User: The target is ferritin from Bacillota: MVPPHQMDEVCTLDERLLVLREDLIGELAAINQYQRHAMETMDPRLREIFCRNMNDEKEHVAELMHAIMMLDPVQHRRMMEMMGQMPGMPPLPPLPPGSPGMPGGPGTTPYGLAVEEGKKK
The starting minibinder is: SSEFIEALLESLLESFKRSFRRTIAAFDEIEPSSGSSSSISSSRRAVERSFEVRFDDFERRFERLQRLREAE
Where do they meet?

Advisor: Two binder helices lie along the target's helices, covering hydrophobic residues such as V19, L46, F50 and L64 and polar ones such as D23, H37 and E57. No binder here has been made or tested; structures and outcomes alike are computed. Below, swapped positions are the binder's, and the residues they touch are the target's.

User: What happens with L to V at position 12, F to G at position 27 and R to F at position 54?

Advisor: L12 touches H60 and L64, F27 touches L46 and F50, and R54 contacts A30, Y34 and E57. The mutant is predicted to be severely damaging. No reliable pose emerges; lost hydrophobic bulk and charge could both contribute.

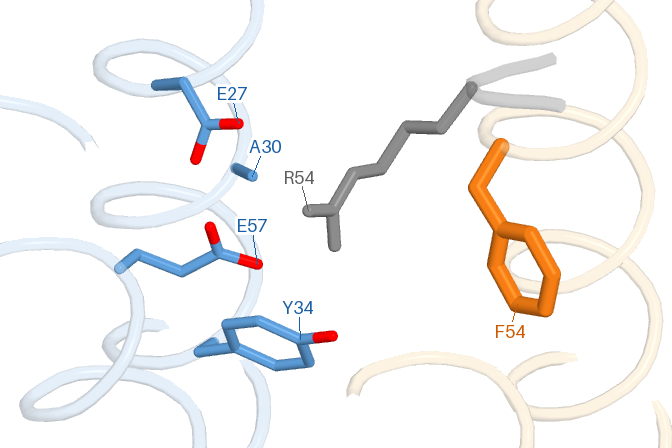
R to F at position 54 near target Y34 and E57, with old side chains gray, new ones orange and target residues blue. Only one of the repeated predictions is pictured each time, with dashes for its possible hydrogen bonds; the text goes by what most predictions agree on, which may be fewer bonds.

User: And L to T at position 8, I to L at position 30 and L to Y at position 68?

Advisor: L8 meets E63 and L64, I30 meets D43, R45 and L46, and L68 meets E15 and R16. This is inferior by the score, and its pose is too uncertain to explain why.

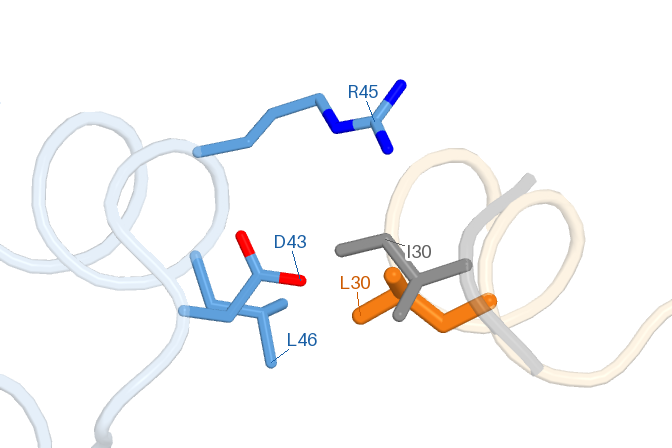
I to L at position 30, beside target D43, R45 and L46.

User: F to L at position 16, R to H at position 22 and R to K at position 54?

Advisor: F16 touches E27, E57 and H60; R22 touches I49, R52, N53 and D56; R54 pairs with E57. The combination is predicted to be damaging. The pose shifts, L16 keeps only H60 and H22 merely grazes R52, while K54 retains E57. Thinner contact may be responsible.

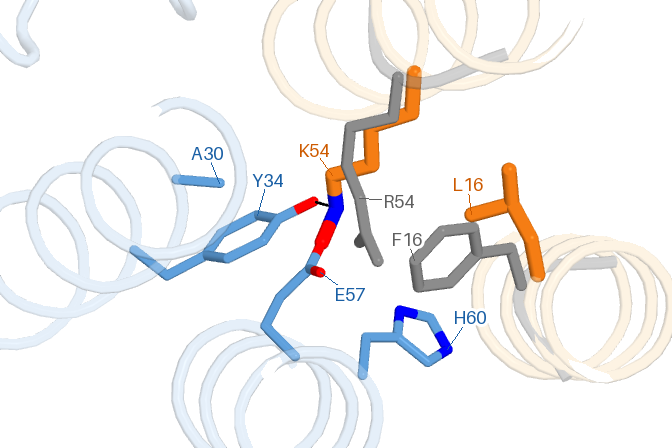
R to K at position 54 and F to L at position 16, near target E57 and H60.

User: S to T at position 1, S to A at position 15 and R to A at position 61?

Advisor: S1 grazes R16, S15 hydrogen-bonds to H60, and R61 forms a salt bridge with D23. The swaps are predicted to be tolerated, but are not kept. T1's backbone bonds to R16; both older bonds vanish, suggesting neither is essential.

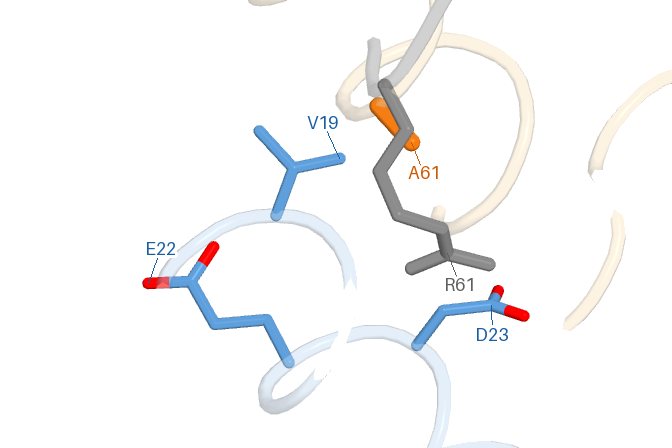
R to A at position 61, near target V19 and D23.

User: S to E at position 50?

Advisor: S50 hardly reaches Q33 and H37. The mutant is far superior by the score and becomes the running best. E50 rests against both and hydrogen-bonds to H37, so the longer side chain probably bridges a gap.

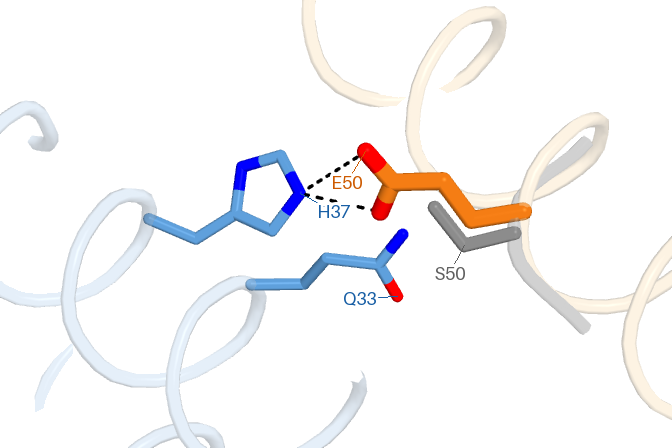
S to E at position 50, beside target Q33 and H37.

User: A to V at position 26, R to L at position 61 and L to I at position 68?

Advisor: A26 grazes L46 and I49, R61 contacts V19, E22 and D23, and L68 touches E15. Together they are predicted to be advantageous, giving a new running best. V26 nestles against R45, L46 and I49, L61 keeps its neighbors without the salt bridge, and I68 adds R16. Fuller packing is a plausible shared cause.

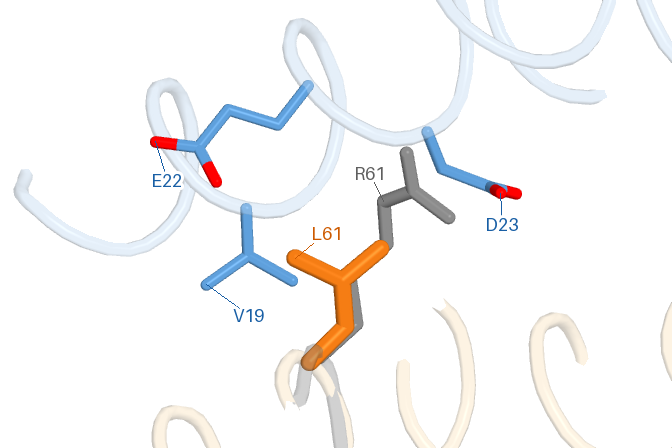
R to L at position 61, near target V19, E22 and D23.

User: L to Y at position 13?

Advisor: L13 has no lasting target contact. The score is essentially unchanged, and the running best stays. Y13 finds no partner either.

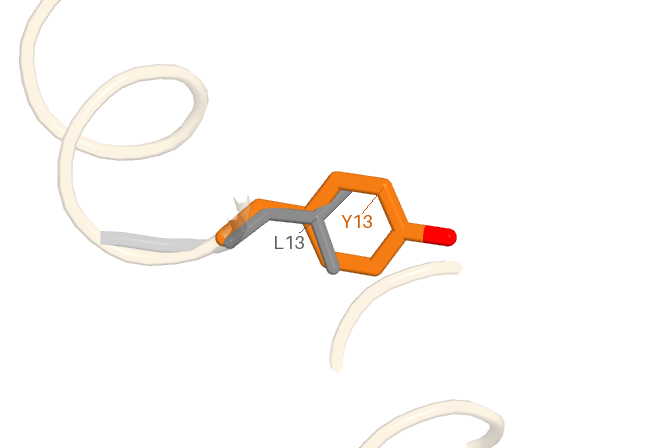
L to Y at position 13, with no target residue close enough to draw.

User: A to E at position 46?

Advisor: A46 just brushes H37. The swap is predicted to be tolerated and is not adopted. E46 leans on H37, apparently adding little.

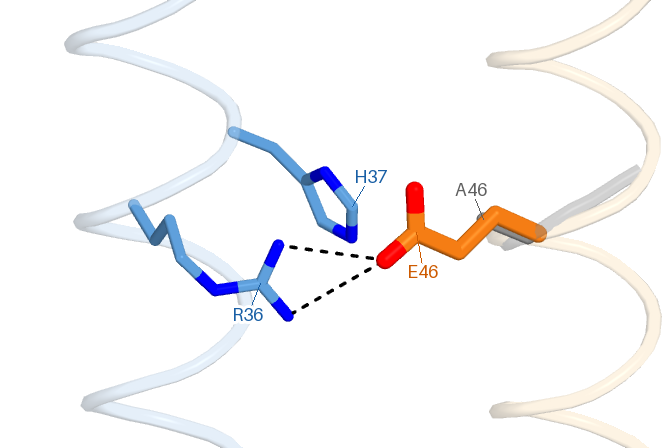
A to E at position 46, near target R36 and H37.

User: R to W at position 21?

Advisor: R21 makes no regular contact. The mutant scores level with the running best, which stands. W21 also stays unengaged, probably explaining the indifference.

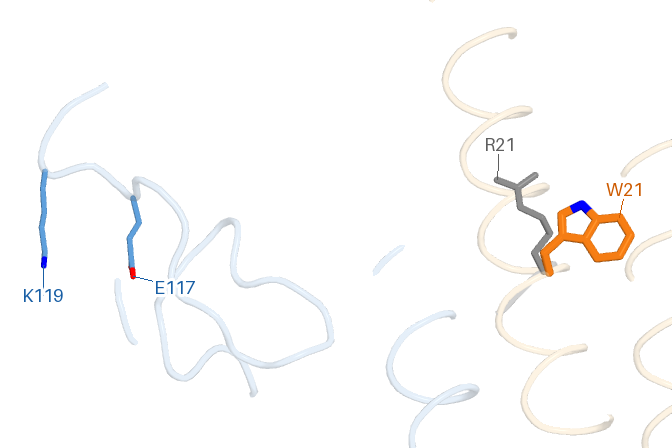
R to W at position 21, with target E117 and K119.

User: S to G at position 19?

Advisor: S19 hydrogen-bonds to N53. This is predicted to be tolerated, without displacing the running best. G19 bonds to N53 through its backbone, so the hydroxyl seems dispensable.

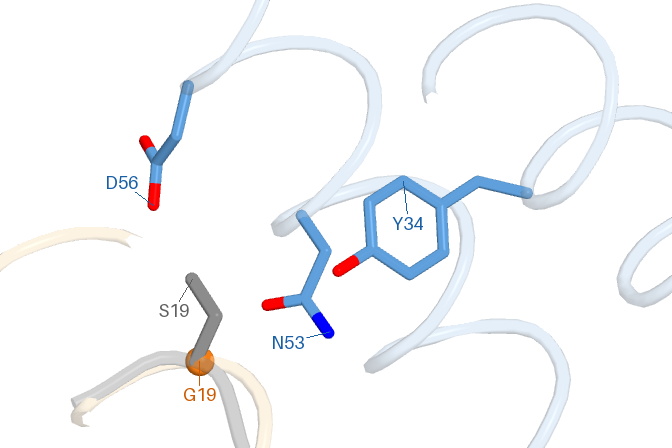
S to G at position 19, near target N53.

User: F to L at position 16, S to A at position 19, I to V at position 30 and A to E at position 46?

Advisor: F16 now lacks a steady partner, S19 bonds to N53, I30 touches D43 and L46, and A46 brushes H37. Superior by the score, this becomes the running best. L16 and A19 make only glancing contacts, V30 adds R45, E46 meets H37, and binder R54 regains E57. E46 alone changed little, so the gain probably needs other swaps in the set.

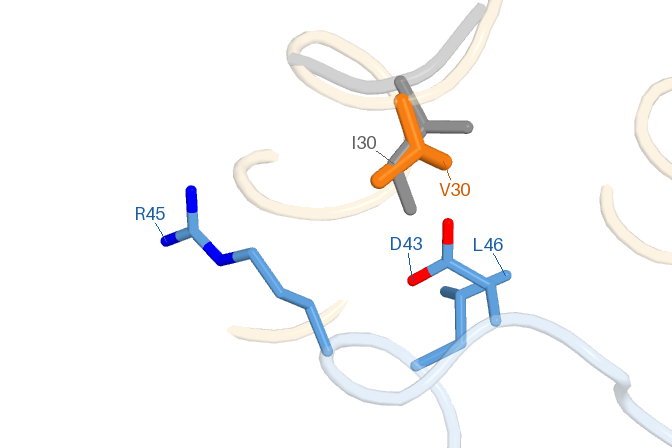
I to V at position 30, beside target D43, R45 and L46.

User: R to L at position 22?

Advisor: R22 touches I49 and pairs with D56. The score hardly moves, so R22 stays. L22 only skims I49, suggesting the salt bridge is optional.

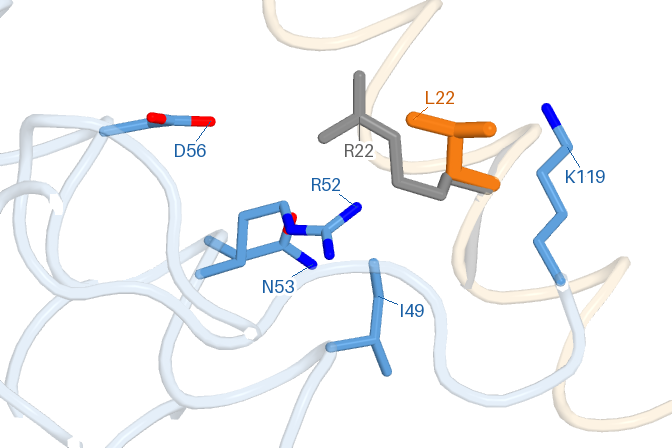
R to L at position 22, near target I49 and D56.

User: L to P at position 61?

Advisor: L61 lies against V19 and D23. Proline is predicted to be damaging. It scarcely reaches V19, and since an earlier mutant tolerates alanine here, helix disruption is likelier than lost packing alone.

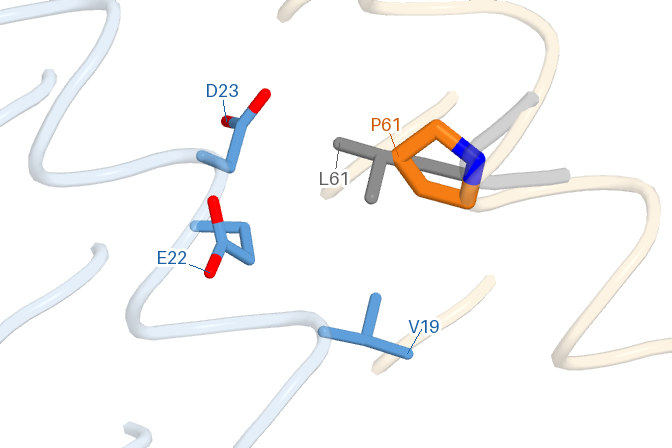
L to P at position 61, near target V19 and D23.

User: F to L at position 4, L to M at position 12 and S to G at position 15?

Advisor: F4 grazes A67, L12 touches H60 and L64, and S15 bonds to H60. The set is predicted to be tolerated but is not retained. L4 and G15 lose contact, while M12 keeps both partners, perhaps preserving what matters.

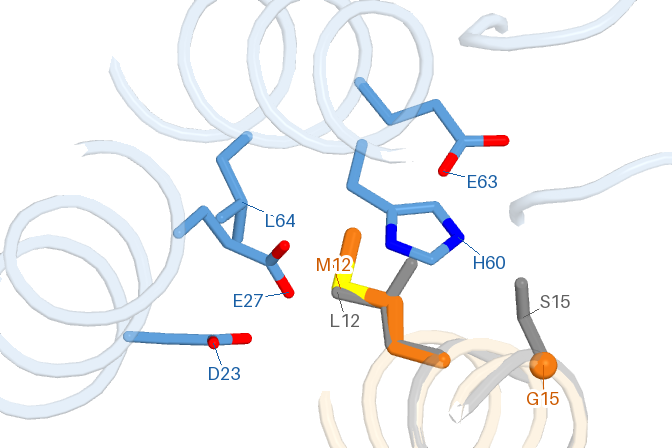
L to M at position 12 and S to G at position 15, near target H60 and L64.

User: A to V at position 19, E to D at position 50 and R to K at position 54?

Advisor: A19 skims Y34 and N53, E50 engages Q33 and H37, and R54 pairs with E27 and E57 beside A30. The result is inferior by the score. V19 meets N53, D50 bonds to H37 with less packing, and K54 bonds to Q33 but loses both salt bridges. Shorter reach may be the cost.

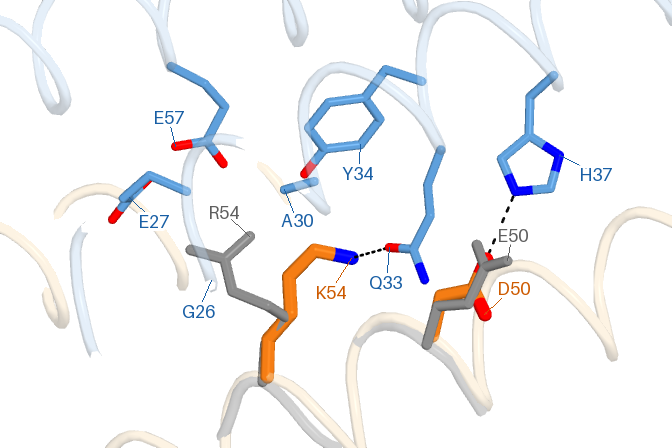
R to K at position 54 and E to D at position 50, near target Q33, H37 and E57.

User: S to T at position 2, L to Q at position 12 and S to A at position 36?

Advisor: S2 grazes R16, L12 covers H60 and L64, and S36 has no steady partner. These are predicted to be tolerated; the running best holds. T2 meets R16, A36 stays free, and Q12 keeps H60 while bonding to E63, possibly offsetting the loss of L64.

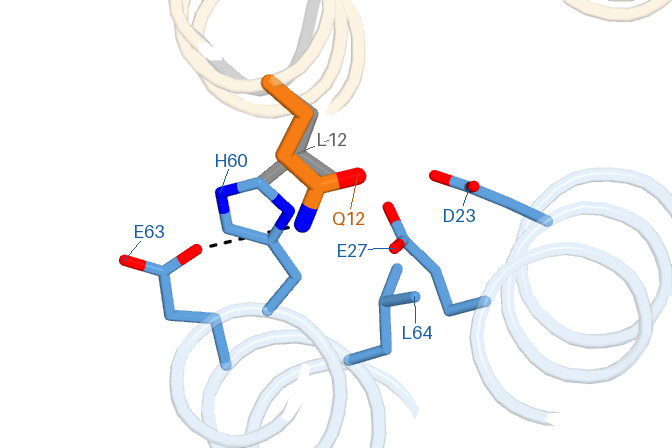
L to Q at position 12, near target H60, E63 and L64.

User: L to F at position 8, E to W at position 29, F to L at position 51 and L to K at position 61?

Advisor: L8 touches E63 and L64, E29 pairs with R45, F51 meets Y34, and L61 meets V19 and D23. This mutant is inferior by the score. F8 adds L20 and K61 pairs with D23, but W29 loses R45 and L51 hardly reaches Y34. The losses may outweigh the gains.

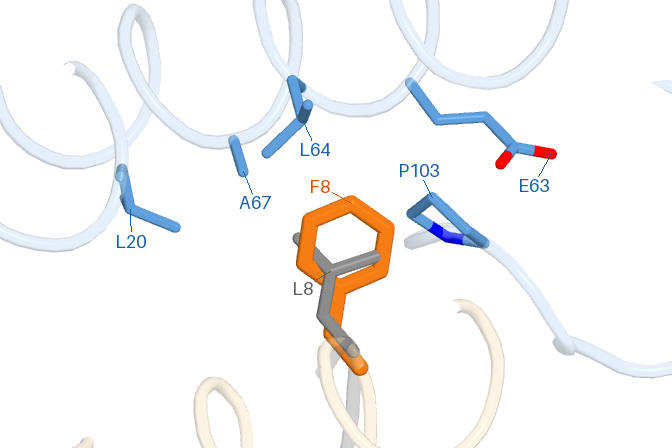
L to F at position 8, near target L20, E63 and L64.

User: L to K at position 9, A to V at position 19, R to Y at position 64 and L to F at position 65?

Advisor: L9 touches D23, A19 skims Y34 and N53, R64 touches V19 and pairs with E22, and L65 has no steady partner. The mutant is predicted to be heavily damaging. K9 pairs with D23, binder V19 meets N53, and Y64 loses the E22 salt bridge. K9, Y64 and F65 all press on target V19, perhaps crowding out binder L61.

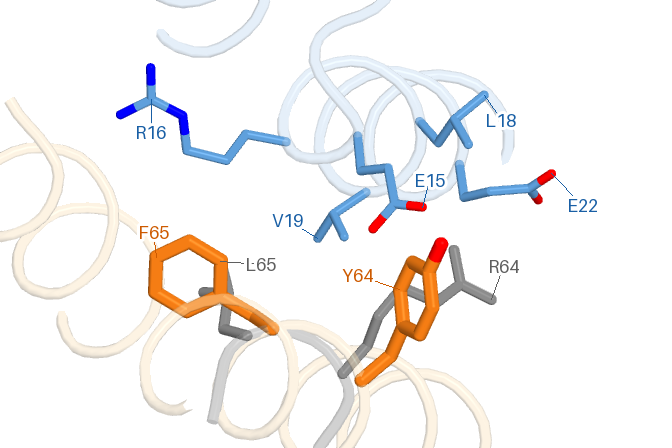
R to Y at position 64 and L to F at position 65, near target V19 and E22.

User: Which design is best overall?

Advisor: The one carrying binder L16, A19, V26, V30, E46, E50, L61 and I68, far superior to the start by the score, with a confidently predicted interface: SSEFIEALLESLLESLKRAFRRTIAVFDEVEPSSGSSSSISSSRREVEREFEVRFDDFERLFERLQRIREAE

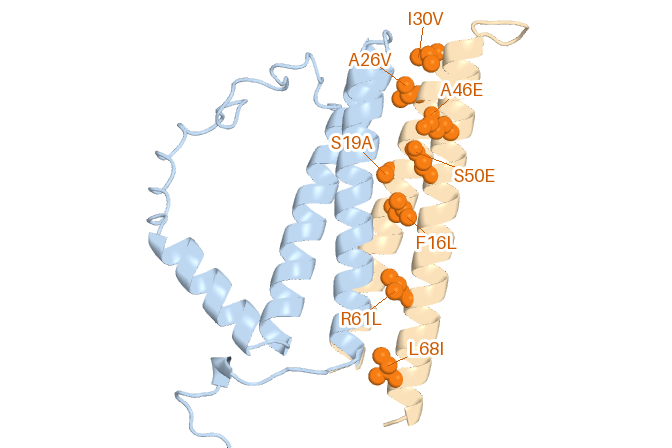
The final complex, with the target pale blue, the binder pale orange and changed side chains as orange spheres.

User: What does this target want from a binder?

Advisor: The predictions most clearly favor glutamate at binder position 50, reaching target Q33 and H37. They also favor hydrophobic V26, F27 and V30 around target L46, aromatic F51 against target Y34, and arginine at position 54 between target E27 and E57, though these were changed only in groups. Binder L8 and L61 supply packing on target L64 and V19, and position 12 accepts leucine, methionine or glutamine against target H60. Binder positions 13, 15, 21 and 22 look forgiving.

The predictions argue against proline at position 61 and, less certainly, against crowding target V19, lysine at position 54, or losing the salt bridges to target R45 and E22.